Mutating a nanobody against amino-acid acetyltransferase

The target was amino-acid acetyltransferase from Pseudomonadota, possibly a single domain of it.

Target sequence: MKLTTVSNKRRLIIEIGYFSLMKRDNSVIGCAALYPYPDEKTAELGCVVVSPEYRKNGLADILLQHIETQARAQGLTQLFCLTTHTSHWFMERGFAPAALSDLPAKKQAFYNAGRRSKPYVKSLN

Starting nanobody (both chains numbered sequentially): QVQLVESGGGLVQAGGSLRLSCAASGFLSPFRSGYWYRQAPGKEREWVAAIFRDDGTTEYADSVKGRFTISRDNAKNTVYLQMNSLKPEDTAVYYCYVRRGGPYWGQGTQVTVSA

Structure prediction before any mutation:
Amino acid sequence: MKLTTVSNKRRLIIEIGYFSLMKRDNSVIGCAALYPYPDEKTAELGCVVVSPEYRKNGLADILLQHIETQARAQGLTQLFCLTTHTSHWFMERGFAPAALSDLPAKKQAFYNAGRRSKPYVKSLN
Amino acid sequence: QVQLVESGGGLVQAGGSLRLSCAASGFLSPFRSGYWYRQAPGKEREWVAAIFRDDGTTEYADSVKGRFTISRDNAKNTVYLQMNSLKPEDTAVYYCYVRRGGPYWGQGTQVTVSA
């Protein structure tokens, strides 16, 4: 278990498996996930969520920045995500629309076109 | 070795047009997807347009929709950005980006749009 202190001493990010959990005092107030595909030097960014009470405070950006730092430390050069409703948030932060063929081969095999989510990618270089 | 070279930038008055080119060399096969990004002074790099190899589909940032057109010539391994009705807000360094075995960025070409 890794602990990473953000600029506010009352907030901590804890890394457990694929997840990074942001805590305030004893409560989890946000989480994000990083699922690496090292053979293709990319990773899926999953579940970037912040508790409703803490939204609009920039905490999702802190989680994203933490995930990007973690991904770069692993030698990854790209993140991707699948989203239906938050594409503008991601595009404002450097993500671009992507084709299914830009995803890892294993992820392509499990992609369900009926789910309406679309892939977005961000270069980490 | 893989290289991307942008060209076609310059100074143009508002309302004018420019066509950017990104010539790729060192690739064994055509691009999967081609992208244009831009970075204005003091801002983070932002996506502008994409073209996808498999079906030729194009996508555009809302700020350039209807004014910019991305295209490609697979025989020349080149991606283009036609920029019409240019505005001062379009002033930036424009970068091409391709993903083929890894991320590849061009060095950028300056576009300056004067009022």

All structures and binding outcomes here were computed, not measured.

The first variant, R32S+Y35L, changed CDR1. R32 had hydrogen-bonded to the backbone of target S101, while Y35 lay against target A96 and hydrogen-bonded to D102 and the P97 backbone. The pair ranked worse than the starting design, which remained the template. No reliable pose emerged; the shorter side chains may have removed anchors, but neither could be blamed alone.

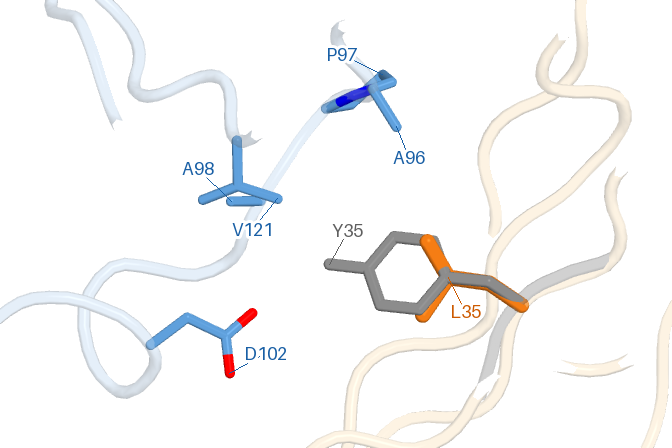
Y35L laid onto the earlier pose near target A96, P97 and D102, with the old side chain gray, the new one orange and target residues blue. Here and below, any dashes link polar atoms that lie close in one sampled model; the text follows the consensus of the predictions, so the two can differ.

R99K altered a CDR3 arginine that hydrogen-bonded to target Q78 and the D102 backbone. It underperformed in silico and gave no trustworthy pose. Lysine keeps the charge, so charge alone apparently did not satisfy this site.

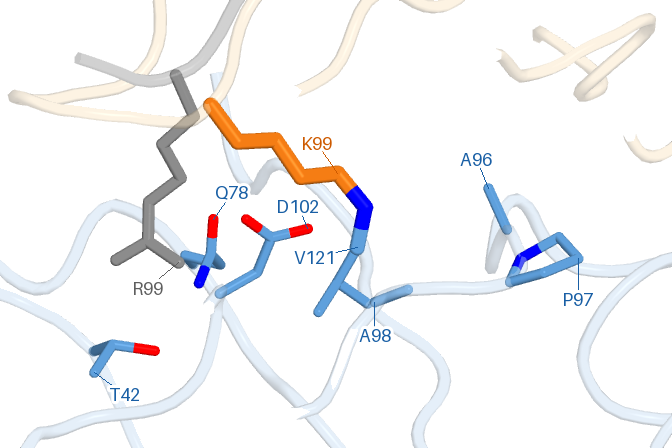
R99K near target Q78 and D102.

R32V+R99I replaced both of those hydrogen-bonding arginines with branched hydrophobic residues. It was predicted to improve binding greatly and became the template. V32 made no lasting contact, but I99 packed against target D102 and V121. Binder R53 gained a salt bridge to D102, while Y35 lost its bond there. Nonpolar packing near V121 may have helped, although neither mutation was tested alone.

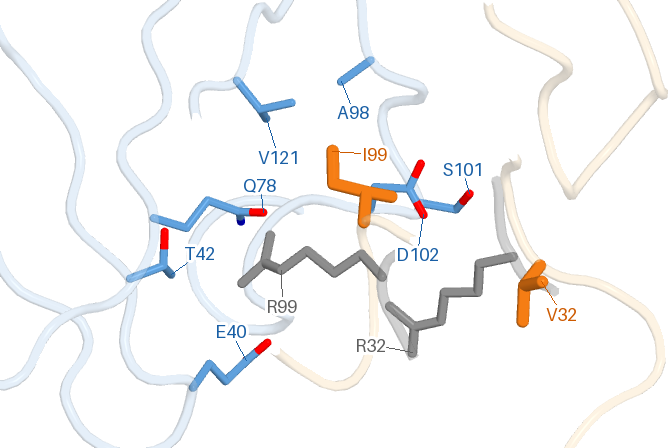
R32V+R99I with target S101, D102 and V121.

R53L+R100K changed the CDR2 arginine paired with target D102 and a CDR3 arginine with no steady partner. This variant ranked worse. K100 reached the backbone of target S101, but L53 made no stable contact. Losing the charge beside an acidic residue plausibly outweighed the new hydrogen bond.

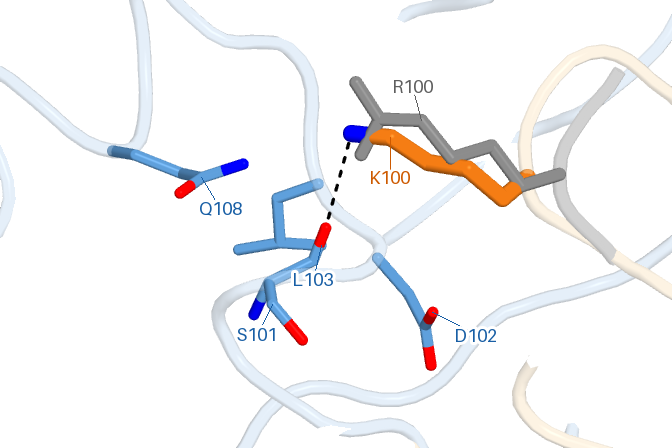
R100K near target S101 and D102.

In I99A+P103Y, the mutations fell on the isoleucine resting against target D102 and V121 and on a CDR3 proline that grazed target N125. Predicted binding diminished sharply. A99 made only a backbone hydrogen bond to target Q78, while Y103 packed against K41 and T77. Lost nonpolar bulk at 99 could be responsible, but the two effects were not separated.

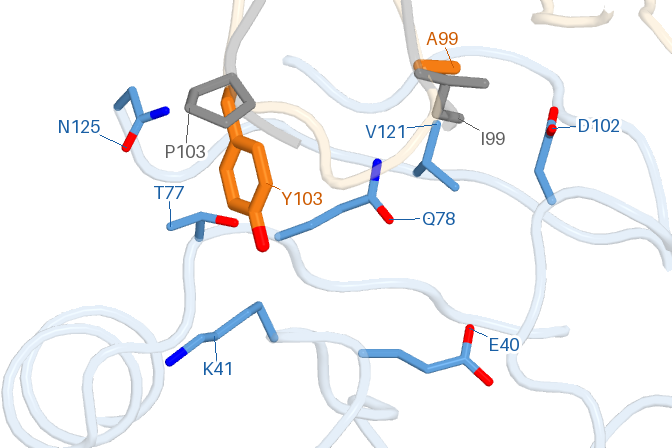
I99A+P103Y amid target K41, T77, Q78, D102 and V121.

S29G removed a CDR1 side chain with no steady hold on the target. The ranking was essentially unchanged, and the template stayed. Glycine made no contact either, consistent with a position outside the interface.

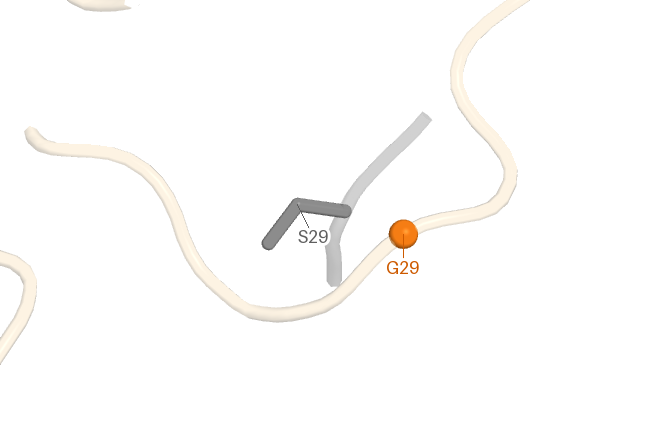
S29G, with no target residue close enough to draw.

F52L+I99V shrank both F52 in CDR2, which covered target P97, A98 and A99, and I99, which met D102 and V121. It performed about as well as the template in silico and was not adopted. L52 retained target A98 and A99, while V99 only brushed Q78. Somewhat smaller hydrophobic residues thus seemed tolerable despite the reduced packing.

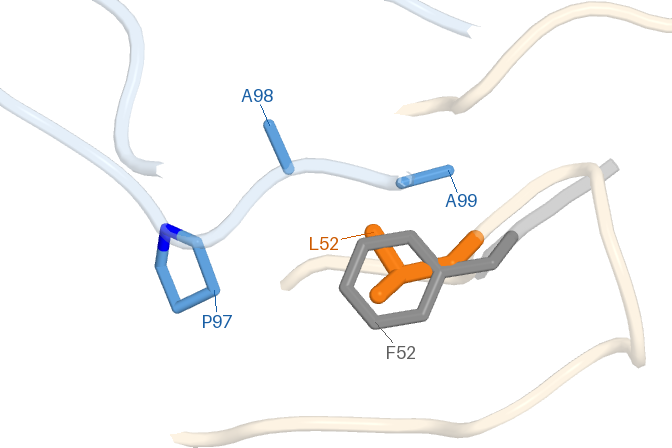
F52L beside target P97, A98 and A99.

E59I replaced a CDR2 glutamate lying against target P97. Predicted binding hardly moved, and glutamate stayed. Isoleucine touched the same proline, suggesting that this contact did not depend on charge.

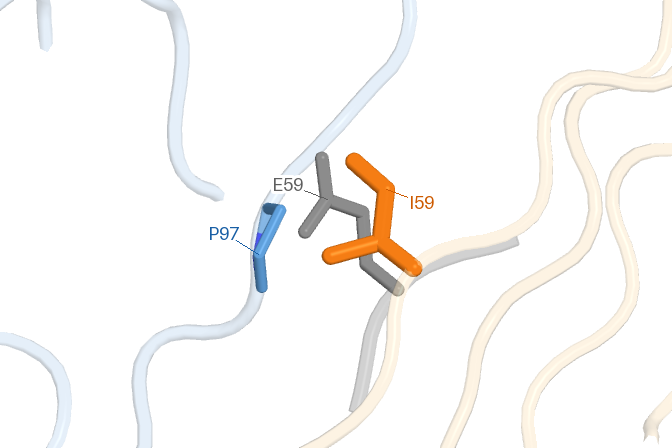
E59I beside target P97.

P103G, in CDR3, exchanged the proline that skimmed target N125 for glycine. It outperformed the template in silico and replaced it. G103 only lightly touched target T77 and Q78, while binder R53 gained a hydrogen bond to the backbone of target S101. Removing proline's constraint may have let the nanobody settle differently.

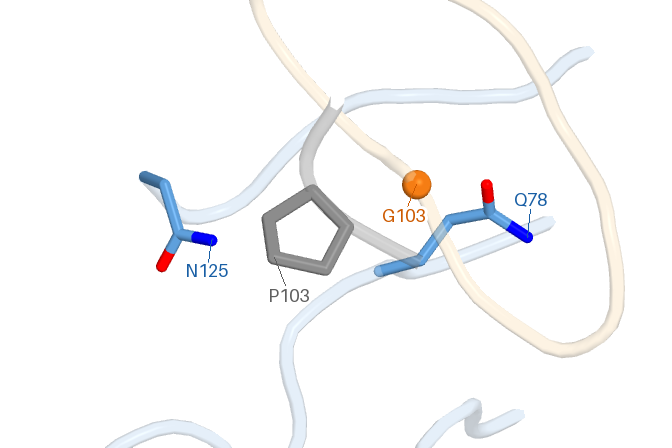
P103G near target Q78 and N125.

F52M put a flexible chain in place of the ring covering target P97, A98 and A99. It was predicted to impair binding. Methionine reached the same residues, and binder D54 gained a bond to the target S101 backbone, but framework R45 lost its bond to the N125 backbone. Methionine may have fitted this patch less snugly.

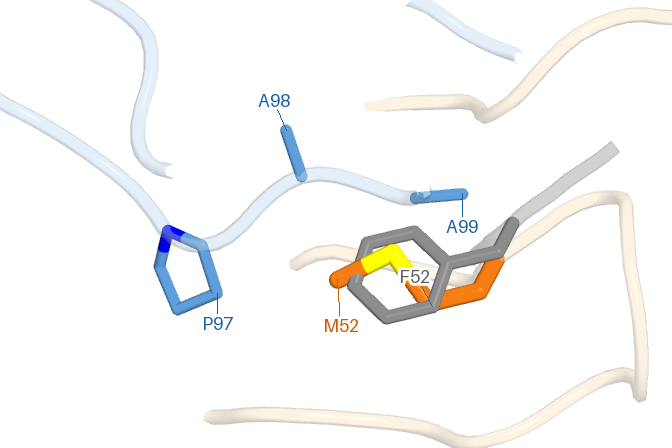
F52M against target P97, A98 and A99.

G101N+G103Y added side chains to CDR3 where G101 had grazed target E40 and K41, and G103 had grazed T77 and Q78. It ranked about level and was not kept. N101 found no steady partner. Y103 packed against target T42 and Q78 and hydrogen-bonded to Q78 and the E40 backbone, but I99 lost target V121, possibly cancelling the gains. Tyrosine's tolerance here also pointed toward I99A as the cause of the earlier drop.

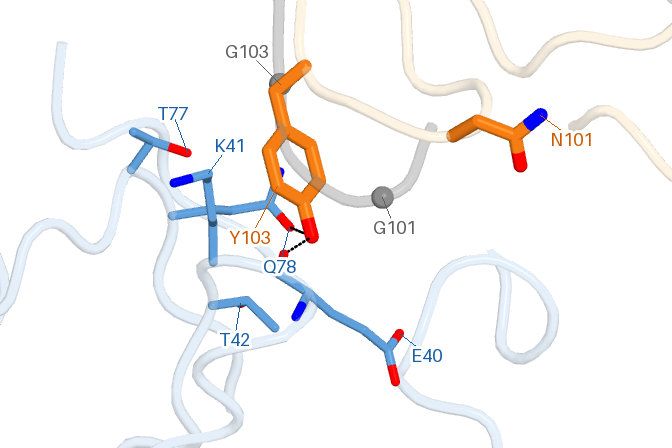
G101N+G103Y near target E40, K41, T42, T77 and Q78.

G102Q changed the intervening CDR3 glycine, which lightly touched target E40, T77 and Q78. The mutation was predicted to boost binding and was carried forward. Q102 merely brushed target K41, so the contacts did not explain the gain.

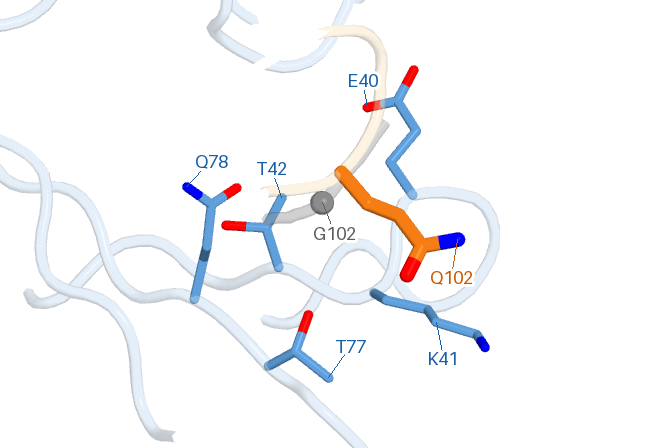
G102Q near target E40, K41, T77 and Q78.

A50L enlarged a CDR2 alanine that had no stable target contact. It ranked far worse, and no dependable pose was found. Leucine may have crowded the neighbouring binder residues that hold the target around P97.

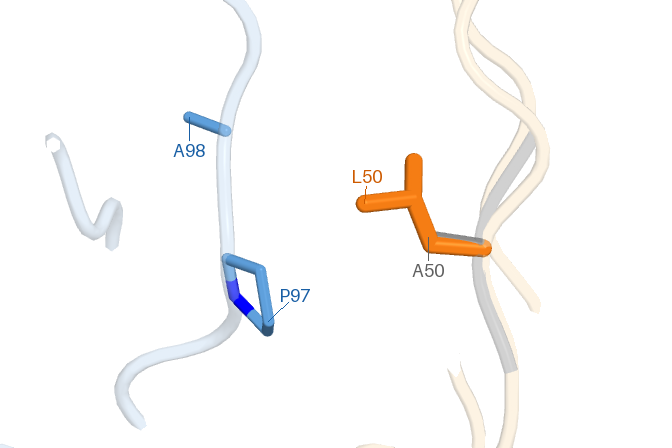
A50L near target P97 and A98.

Y97R replaced a CDR3 tyrosine that hydrogen-bonded to target Q78 and packed against S123. The variant underperformed in silico. Arginine preserved both interactions, so the loss may reflect its added charge or a poorer fit than the rigid ring gave.

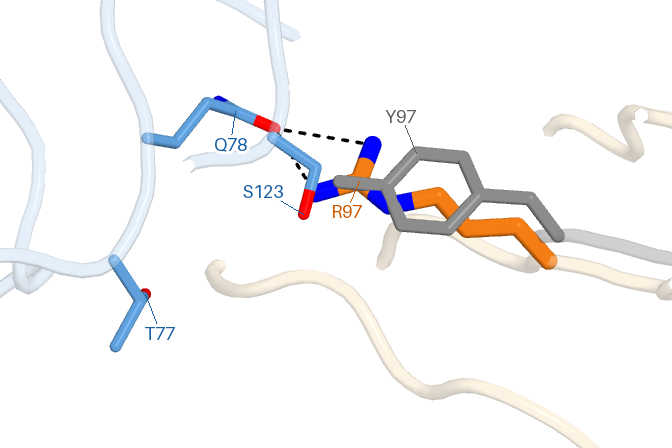
Y97R near target T77, Q78 and S123.

R53E reversed the charge of the CDR2 residue that formed a salt bridge with target D102 and packed and hydrogen-bonded at S101. It was predicted to diminish binding severely. E53 held no contact, the pose shifted, and binder R45 and D54 lost their bonds to target N125 and S101, respectively. Repulsion from D102 was a likely cause.

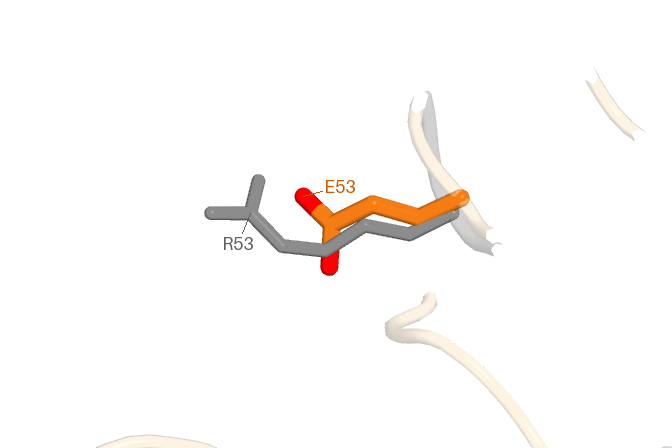
R53E, with the old binder laid onto the new pose and no target residue close enough to draw.

S29G+V32N changed two CDR1 residues that both lacked steady target contacts. It ranked better and became the template. G29 remained uninvolved, but N32 hydrogen-bonded to the backbone of target S101, and binder S33 gained a backbone bond to D102. Meanwhile, binder R53 lost its salt bridge and, like D54, its bond to S101. Since S29G alone had been neutral on an earlier template, asparagine probably supplied the benefit by letting CDR1 take over this patch.

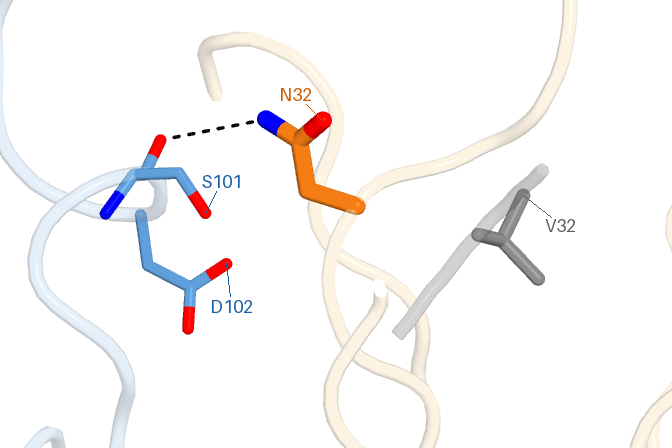
V32N beside target S101 and D102.

T57S trimmed a CDR2 threonine with no lasting contact. Predicted binding stayed much the same, and threonine was retained. Serine did not engage the target either, so the methyl group probably mattered little.

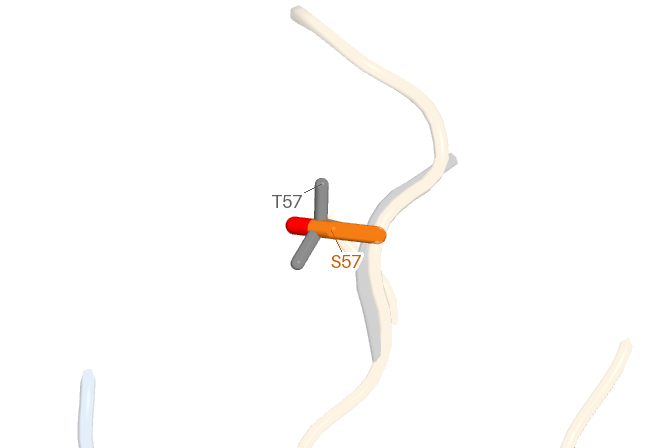
T57S, with no target residue close enough to draw.

F52L, now on its own, replaced the ring over target P97, A98 and A99. It ranked alongside the template, which was kept. Leucine held P97 and A98, while binder D54 packed against target A99 and hydrogen-bonded to S101 and the L100 backbone, perhaps compensating for the smaller side chain.

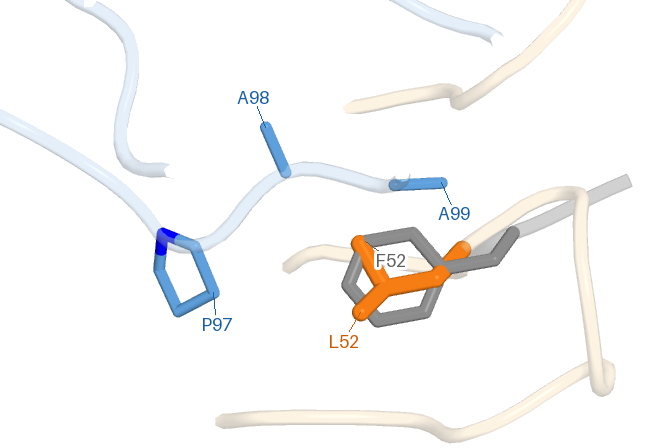
F52L alone, beside target P97, A98 and A99.

F52I placed leucine's isomer at the same site over target P97, A98 and A99. It ranked worse. Isoleucine touched the whole patch, and D54 made the same gains as with leucine, so contacts did not account for the difference. Branching next to the backbone may suit this position poorly.

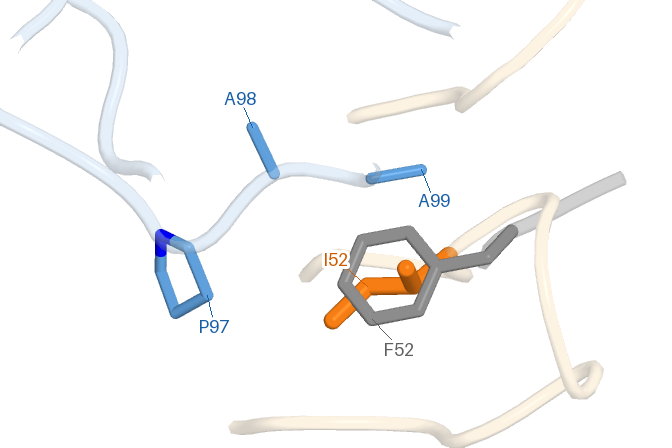
F52I against target P97, A98 and A99.

The best design overall was the template produced by S29G+V32N. It carried S29G+R32N+R99I+G102Q+P103G relative to the start, ranked far better, and had a confidently predicted interface.

Final sequence: QVQLVESGGGLVQAGGSLRLSCAASGFLGPFNSGYWYRQAPGKEREWVAAIFRDDGTTEYADSVKGRFTISRDNAKNTVYLQMNSLKPEDTAVYYCYVIRGQGYWGQGTQVTVSA

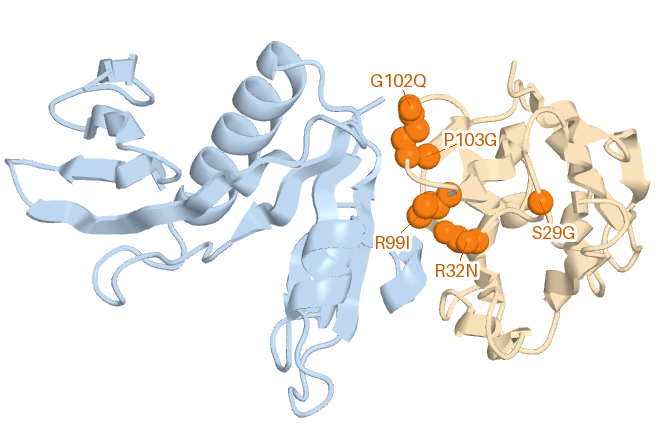
The final complex, with the target pale blue, the binder pale orange and side chains that differ from the start as orange spheres.

For this target, the predictions favored aromatic and nonpolar cover over M91, the A96 to A99 loop and V121, supplied by binder Y35, W47, F52 and I99. Position 52 accepted phenylalanine or leucine, but fared worse with methionine or isoleucine. Position 99 did well with isoleucine and appeared to tolerate valine.

Around that core, the predictions favored neutral hydrogen-bonding groups: binder N32 and S33 at target S101 and D102, and Y97 and framework W105 at the strand residues Q78 and S123. Binder R45 added a bond to the backbone of target N125. In CDR3, glutamine at 102 and glycine at 103 were favored despite little direct contact, while binder positions 29, 57 and 59 were indifferent to the changes tried.

The predictions argued against bulk at binder position 50, arginine at 97, lysine and probably alanine at 99, and an acid at 53, near target D102. New contacts alone did not guarantee a better ranking.